Client: How does a small protein grip a site that mixes polar backbone, greasy side chains and charges? My target is Intraflagellar transport protein 122 homolog, from Dreissena polymorpha.

Target: MLLCFAVWKCAVSPTGDRLYITDNWHDKLLTLAREGTLLATYTDPALWRPVGLHVTPAGQVLVCGAWSDTVLQVGWKGKSKLATLATREDGVSDPESVYYSSTTSSIIVGQRWDNNILVYRVE

Starting minibinder: DKLRLMKLNIQQEGDTLKINALDENGYEVEIKIIAEEFSAELIMKIIETITKVFFTAPEEEKVEALKEDLTELSKEYAKENGGLGFTVEAEAQ

Backbone model:
Amino acid sequence: MLLCFAVWKCAVSPTGDRLYITDNWHDKLLTLAREGTLLATYTDPALWRPVGLHVTPAGQVLVCGAWSDTVLQVGWKGKSKLATLATREDGVSDPESVYYSSTTSSIIVGQRWDNNILVYRVE
Amino acid sequence: DKLRLMKLNIQQEGDTLKINALDENGYEVEIKIIAEEFSAELIMKIIETITKVFFTAPEEEKVEALKEDLTELSKEYAKENGGLGFTVEAEAQ
């Protein structure tokens, strides 16, 4: 079973009652209850080979589509896209990490193949 | 609403972290941080400090604000780790 479940990143909700997991191989974002029950499976045409995953203080899920060159915001239930935050037109290329900084109100995106970090101010 | 973008090119050579920060208008500052070691936590705090200055300070004040804010971070870091702070240099490109 482990070889059929490719997990690149895992993040916990602010209250600790949910787990979010990127299933890189199957292009999915999974939402699980604390005890492991699958609550939701999210797919999107703009989410290919998800890698980077970060949960904001408000409980919203940020996920990188490494092969789609996207950063998406998914709702806390793990069922719907709230926004496409950044794309290739915004300079994103093979994103592997994403982080929300409340100090600067910014999304910080790391890319796999270069030493460039992209910072997007959210106002 | 429109996203504001900046880019940080980060290179580490030994005890030196060289960061070239570039805003969407093409204004660039080169920042050098010299420390005994760089943890992920320290690097993220440096990135957040640079980002704050780039999004809040007028262009002509960014270099001085970077020096001031990063020097303050260095003092806080030294207190928290019971050791030396890091050295900061910044120069407009």
């Amino acid at each position: 079973m482990l070889l059929c479940f490719a997990v690149w990143k895992c993040a916990v909700s602010p209250t600790g009652d949910r787990l979010y997991i990127t299933d890189n191989w199957h292009d999915k974002l999974l939402t699980l209850a604390r005890e492991g029950t699958l609550l939701a499976t999210y797919t999107d045409p703009a989410l290919w080979r998800p890698v980077g995953l970060h949960v904001t203080p408000a409980g919203q899920v940020l996920v990188c589509g490494a092969w789609s060159d996207t950063v998406l915001q998914v709702g806390w239930k793990g069922k719907s896209k709230l926004a496409t935050l950044a794309t290739r037109e915004d300079g994103v290329s093979d994103p592997e990490s994403v982080y929300y900084s409340s100090t600067t109100s910014s999304i910080i995106v790391g890319q796999r193949w270069d030493n460039n970090i992209l910072v997007y101010r959210v106002e | 609403d429109k996203l504001r973008l900046m880019k940080l090119n980060i290179q580490q050579e030994g005890d030196t972290l060289k960061i070239n920060a570039l805003d969407e208008n093409g204004y660039e500052v080169e920042i050098k941080i010299i420390a005994e070691e760089f943890s992920a936590e320290l690097i993220m705090k440096i990135i957040e400090t640079i980002t704050k200055v780039f999004f809040t300070a007028p262009e002509e004040e960014k270099v001085e604000a970077l020096k001031e804010d990063l020097t303050e971070l260095s003092k806080e870091y030294a207190k928290e780790n019971g050791g030396l702070g890091f050295t900061v240099e910044a120069e407009a490109q």

Consultant: The binder pairs its first strand with a target strand and lays its first helix alongside. Every structure and binding outcome here is computed, not measured.

Client: The start is our working design, and each step mutates the best binder so far. Binder T51, on the helix, touches target T104 and V119. What does T51Y do?

Consultant: Predicted binding weakens. Tyrosine hydrogen-bonds to target T104 and reaches I108, but binder E48 loses its hold on target S101. The ring may crowd its neighbour.

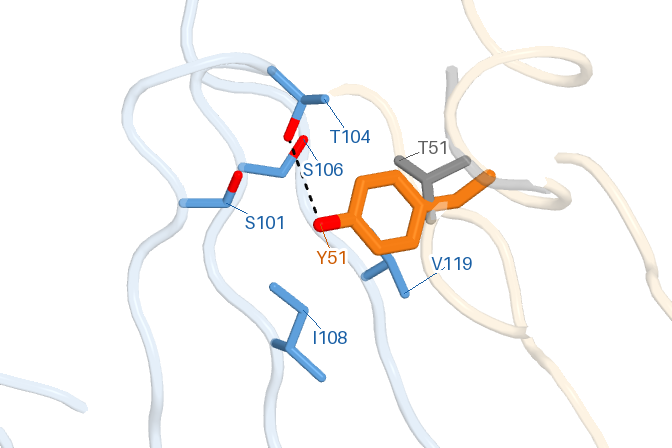
T51Y near target S101, T104, I108 and V119, with the old side chain gray, the new orange and target residues blue. Only one of the repeated predictions is pictured each time, with dashes for its possible hydrogen bonds; the discussion ignores those that don't recur across predictions.

Client: Binder E48 hydrogen-bonds to target S101. I only have budget for improvements; does E48Q qualify?

Consultant: It doesn't; predicted binding goes down. Glutamine keeps the hydrogen bond but loses the packing against that serine, so the carboxylate may fit better.

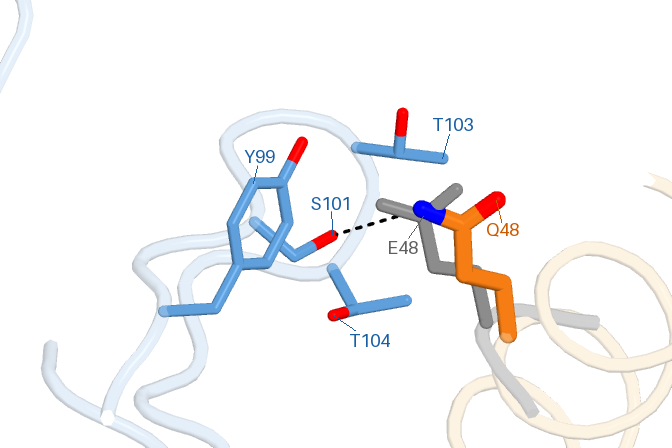
E48Q near target Y99, S101 and T104.

Client: Binder N9 hydrogen-bonds to target N116, while helix residue A40 has no steady contact. Will N9K with A40D bind worse?

Consultant: Yes, worse, as modelled. Lysine rests against target N115, and both binder positions 7 and 9 let go of target N116. That could explain it, though A40D isn't tested separately.

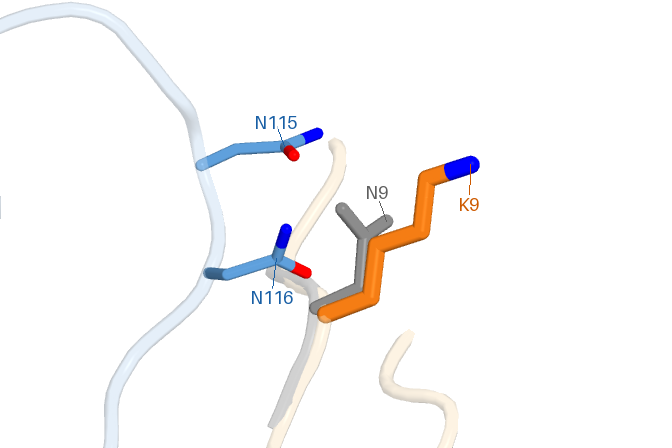
N9K near target N115 and N116.

Client: Binder F55 lies against target V119 and R121. Does F55H enhance binding?

Consultant: No, predicted binding is essentially unaltered. Histidine keeps only the arginine contact, while binder I47 meets target I108, perhaps compensating.

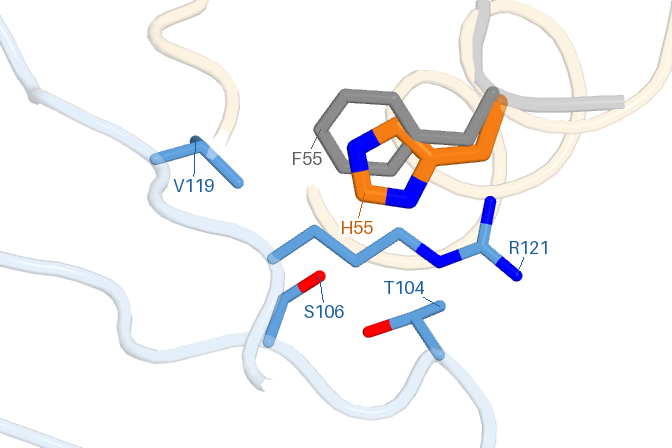
F55H near target V119 and R121.

Client: Binder E48 holds target S101, and binder K52 grazes target T104. Is E48L with K52H a gain-of-binding variant?

Consultant: No, it is predicted to lose binding. Leucine only brushes the target, and histidine finds no steady contact. The lost serine hydrogen bond is a plausible cause.

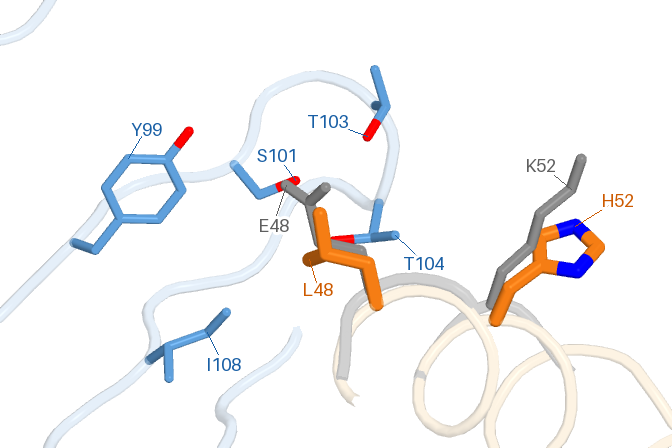
E48L and K52H near target S101, T104 and I108.

Client: E48Y with T51F replaces the helix residues touching target S101, T104 and V119. Where does it land relative to the working design?

Consultant: Far below it in predicted binding. The binder cannot be placed reliably, so there are no contacts to interpret. Two rings a turn apart may be too bulky.

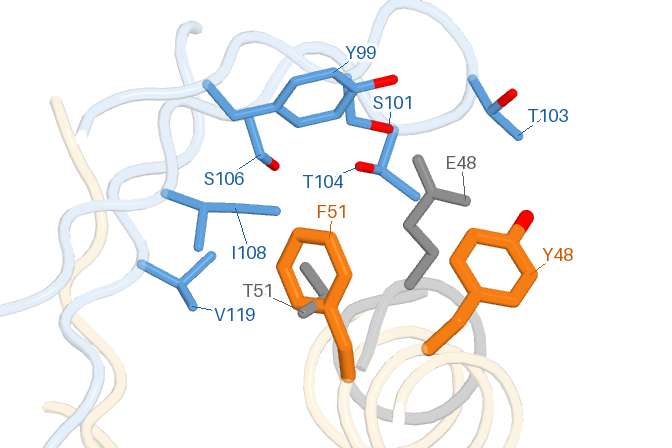
T51F and E48Y near target S101, T104 and V119.

Client: Binder K7 touches target N116 and L118; binder I47 skims target I108 and I117. What follows from K7R with I47M?

Consultant: Modelled binding becomes weaker. Methionine settles against target I117, but arginine keeps only L118, and binder I10 loses its backbone bond to target N115. The strand pairing may be fraying.

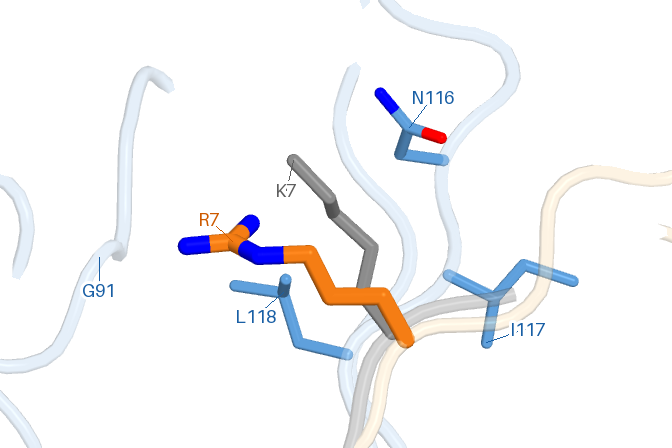
K7R near target N116 and L118.

Client: Binder L3 rests on target Y120, and binder M44 on target Y99. Does L3G with M44V earn a place in my budget?

Consultant: It doesn't; predicted binding is flat. Glycine gives up its tyrosine contact and valine keeps its own. New packing of binder I47 against target I108 may offset the loss.

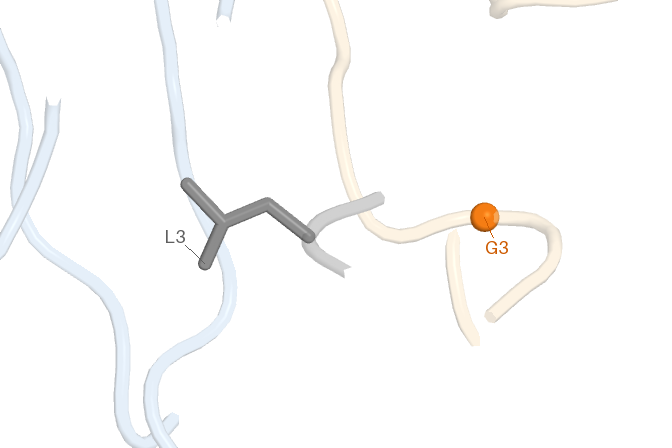
L3G, with the old binder laid onto the new pose and no target residue close enough to draw.

Client: L3Y with F55R changes the residues touching target V119, Y120 and R121. Will it bind worse?

Consultant: No, about equally, by prediction. The new tyrosine makes only glancing contact, and the new arginine lies against target R121 despite their like charges. Binder R4 loses a backbone bond as L5 gains one, possibly an even trade.

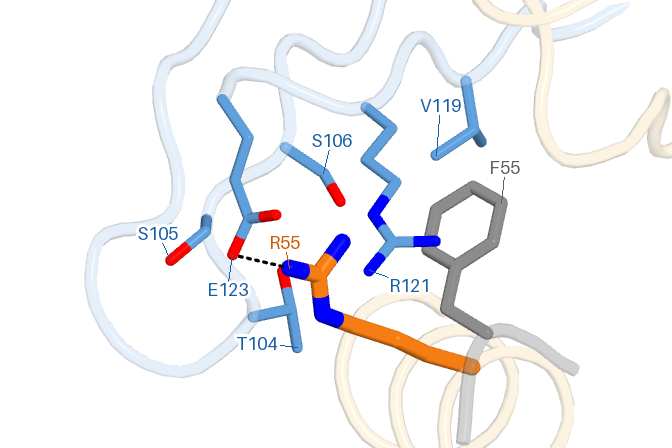
F55R near target V119, R121 and E123.

Client: Binder L8 pairs its backbone with target I117, and binder K52 brushes target T104. Is binding enhanced by L8I with K52R?

Consultant: No, the prediction is essentially unaltered. Isoleucine keeps the pairing and touches target V119, while arginine remains peripheral. Binder K7 leaves target N116, perhaps cancelling any benefit.

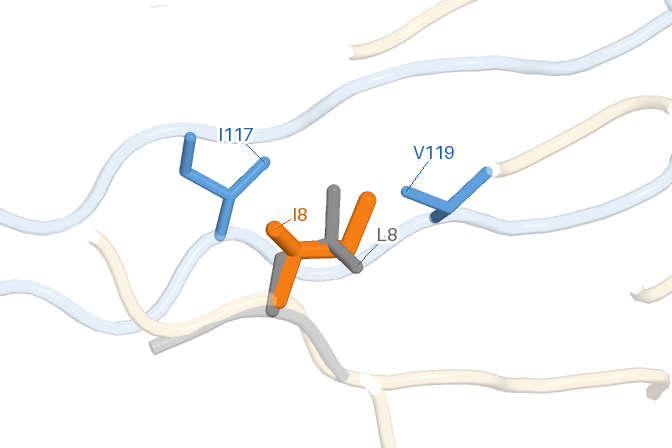
L8I near target I117 and V119.

Client: Binder R4 pairs its backbone with the like-charged target R121 and forms a salt bridge with E123. Should R4E count as a gain?

Consultant: No, it is neutral for predicted binding. Glutamate keeps the backbone bond and bridges to target R121 instead, apparently exchanging one salt bridge for a comparable one.

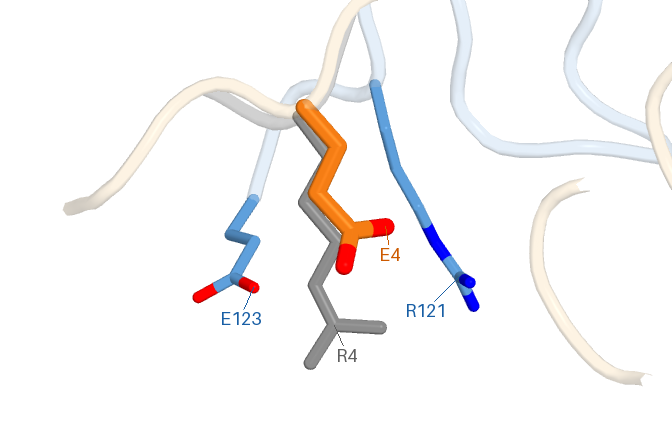
R4E near target R121 and E123.

Client: Binder L5, on the strand, sits against target L118 and Y120. Where does L5K land?

Consultant: Far above the start in predicted binding, so it becomes the working design. Lysine keeps the Y120 contact, binder L3 gains a backbone hydrogen bond to target R121, and binder I47 meets target I108, though some other packing is lost. The positive charge may suit nearby target D90, but no salt bridge appears at this step.

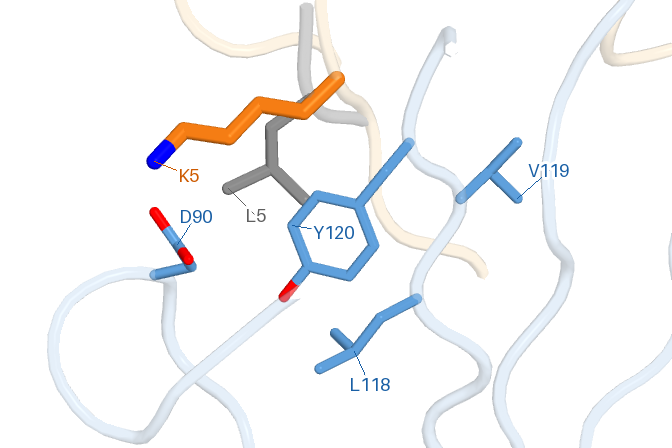
L5K near target D90, L118 and Y120.

Client: Binder K5 now touches target Y120, and binder N9 bonds to target N116. What is the consequence of K5D with N9T?

Consultant: Expected binding weakens. Threonine keeps the hydrogen bond, and aspartate bonds to the target backbone at V119 and R121, but binder L3 loses its bond. An acid near target D90 may be unwelcome, though neither mutation is isolated.

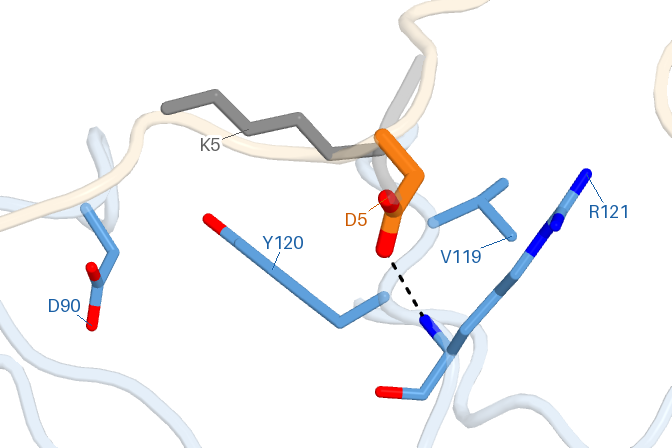
K5D near target D90, V119, Y120 and R121.

Client: Binder M6 pairs with and touches target V119; binder I10 pairs with target N115 and touches I117. Does M6L with I10L qualify for funding?

Consultant: It qualifies; predicted binding goes up, and both mutations carry forward. The leucines preserve the backbone bonds, and binder K5 now forms a salt bridge with target D90. Together they may seat the strand better.

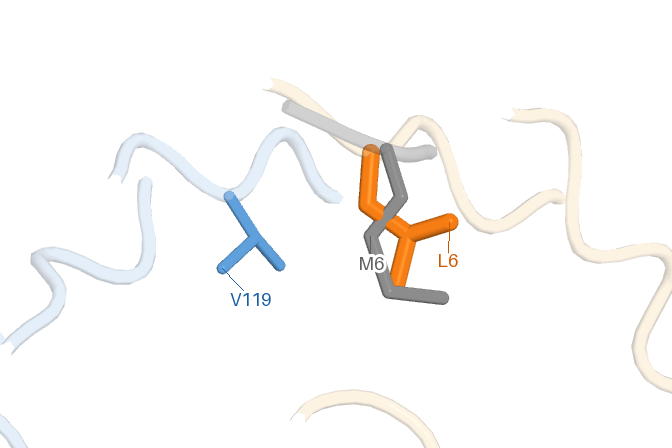
M6L near target V119.

Client: Neither binder D1, at the tip, nor T56, on the helix, has a steady contact. Will D1S with T56D bind worse?

Consultant: No, better, as predicted, and both join the working design. Aspartate bridges to target R121 despite nearby E123, serine grazes the target's end, and binder K2 pairs with target E123. The salt bridge and longer pairing probably help, but the credit can't be divided.

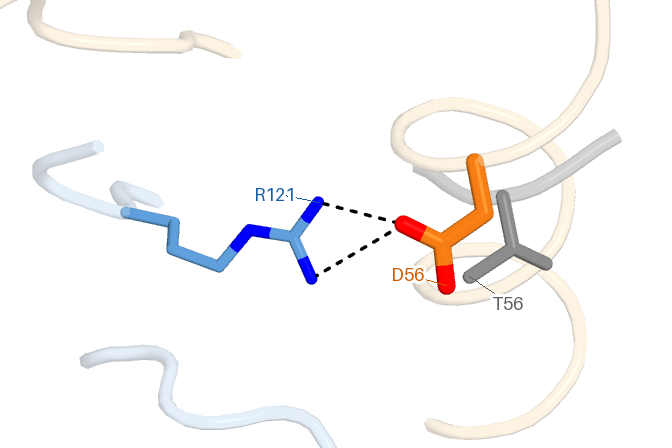
T56D near target R121.

Client: Binder R4 engages target R121 and E123, while binder L8 pairs with target I117. Does R4Y with L8I enhance binding?

Consultant: No, predicted binding is diminished. Isoleucine keeps its pairing, but tyrosine moves to target L118 and Y120, and binder K2 loses its backbone bond. The start of the strand seems to slip.

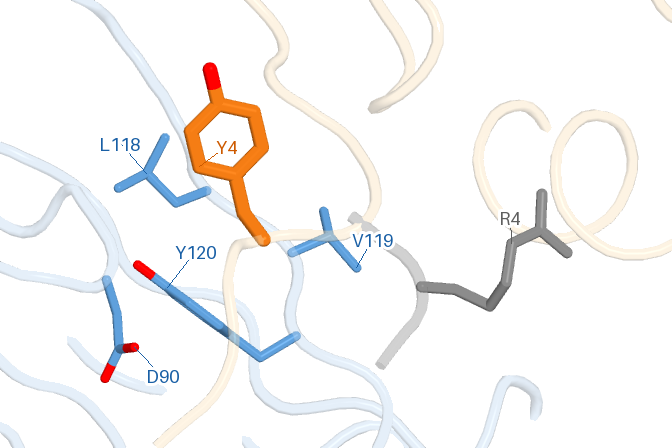
R4Y near target L118 and Y120, with the old binder laid onto the new pose.

Client: Take that same backbone-paired L8 with binder A65, which has no steady contact from the second helix. Is L8I with A65E a gain?

Consultant: No, the modelled effect is neutral. The bond to target I117 persists and glutamate finds no partner, which probably explains why little changes.

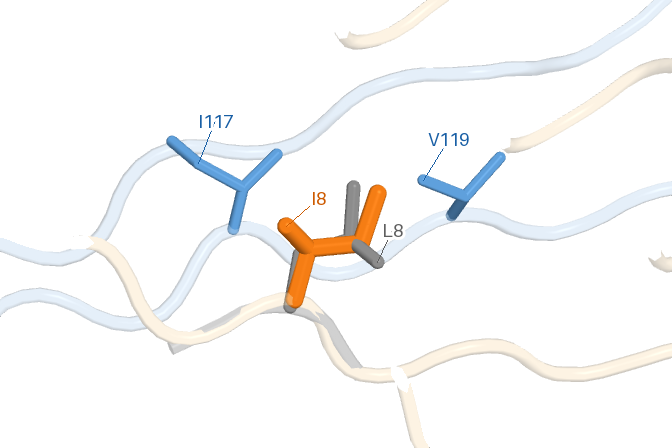
L8I near target I117 and V119.

Client: Binder L3 now touches target Y120 and V122; binder F55 touches target V119 and R121, with a backbone hydrogen bond to the latter. Where does L3E with F55I land?

Consultant: Far below the working design in predicted binding. Glutamate shifts to target R121, isoleucine touches T104 and R121 without the hydrogen bond, and binder K2 comes unpaired. Losing both sets of hydrophobic contacts may loosen this end.

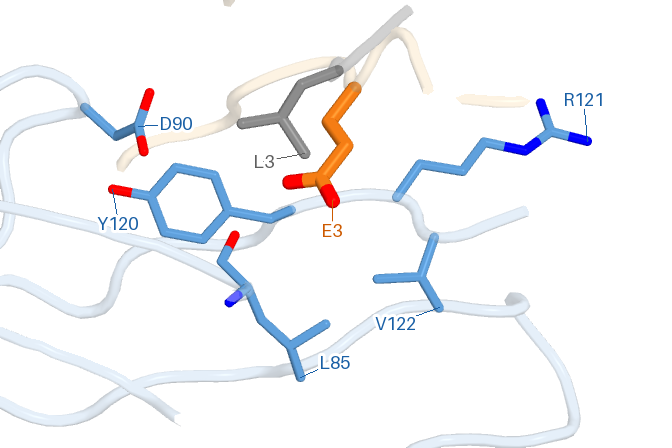
L3E near target Y120, R121 and V122.

Client: Binder S1 skims target V122 and E123, and binder L6 pairs with and touches target V119. What does S1T with L6P do?

Consultant: Predicted binding becomes far weaker. Threonine has no steady contact, and backbone bonds vanish at binder positions 2, 4 and 6. Proline is the likely cause, since it lacks the amide hydrogen that strand pairing needs.

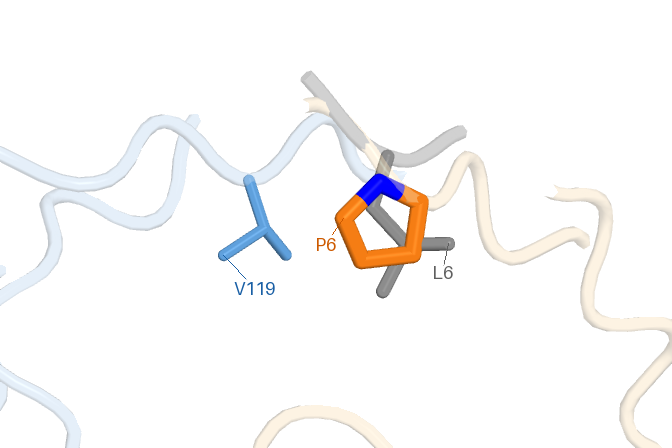
L6P near target V119.

Client: Which design ranks best overall?

Consultant: The one carrying D1S, L5K, M6L, I10L and T56D. It is predicted to bind far better than the start, with a confidently modelled interface.

Final design: SKLRKLKLNLQQEGDTLKINALDENGYEVEIKIIAEEFSAELIMKIIETITKVFFDAPEEEKVEALKEDLTELSKEYAKENGGLGFTVEAEAQ

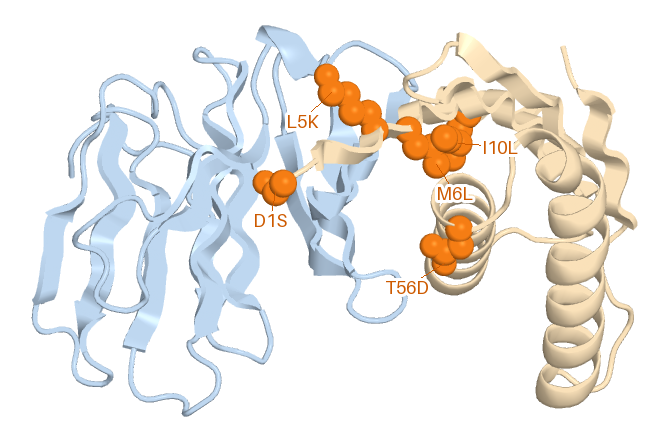
The final complex, with the target pale blue, the binder pale orange and side chains that differ from the start as orange spheres.

Client: So what does this target want from a binder?

Consultant: The predictions favor an unbroken strand, with binder positions 2, 4, 6, 8 and 10 paired to target E123, R121, V119, I117 and N115. The clearest side-chain preference is lysine at binder position 5, beside target Y120 and D90. Leucines at 6 and 10 are favored as a pair, as is serine at 1 with an aspartate at 56 facing target R121.

On the binder's helix, they favor glutamate at 48 for target S101 and a compact threonine at 51. Binder L3 and F55 supply hydrophobic packing; they tolerate some replacements in the starting design, but fare badly as glutamate and isoleucine in the final one. Position 4 accepts arginine or glutamate in the start, and 8 appears to accept leucine or isoleucine.

The predictions argue against proline in the strand, bulky rings at 48 and 51, and probably an acid at 5 or tyrosine at 4.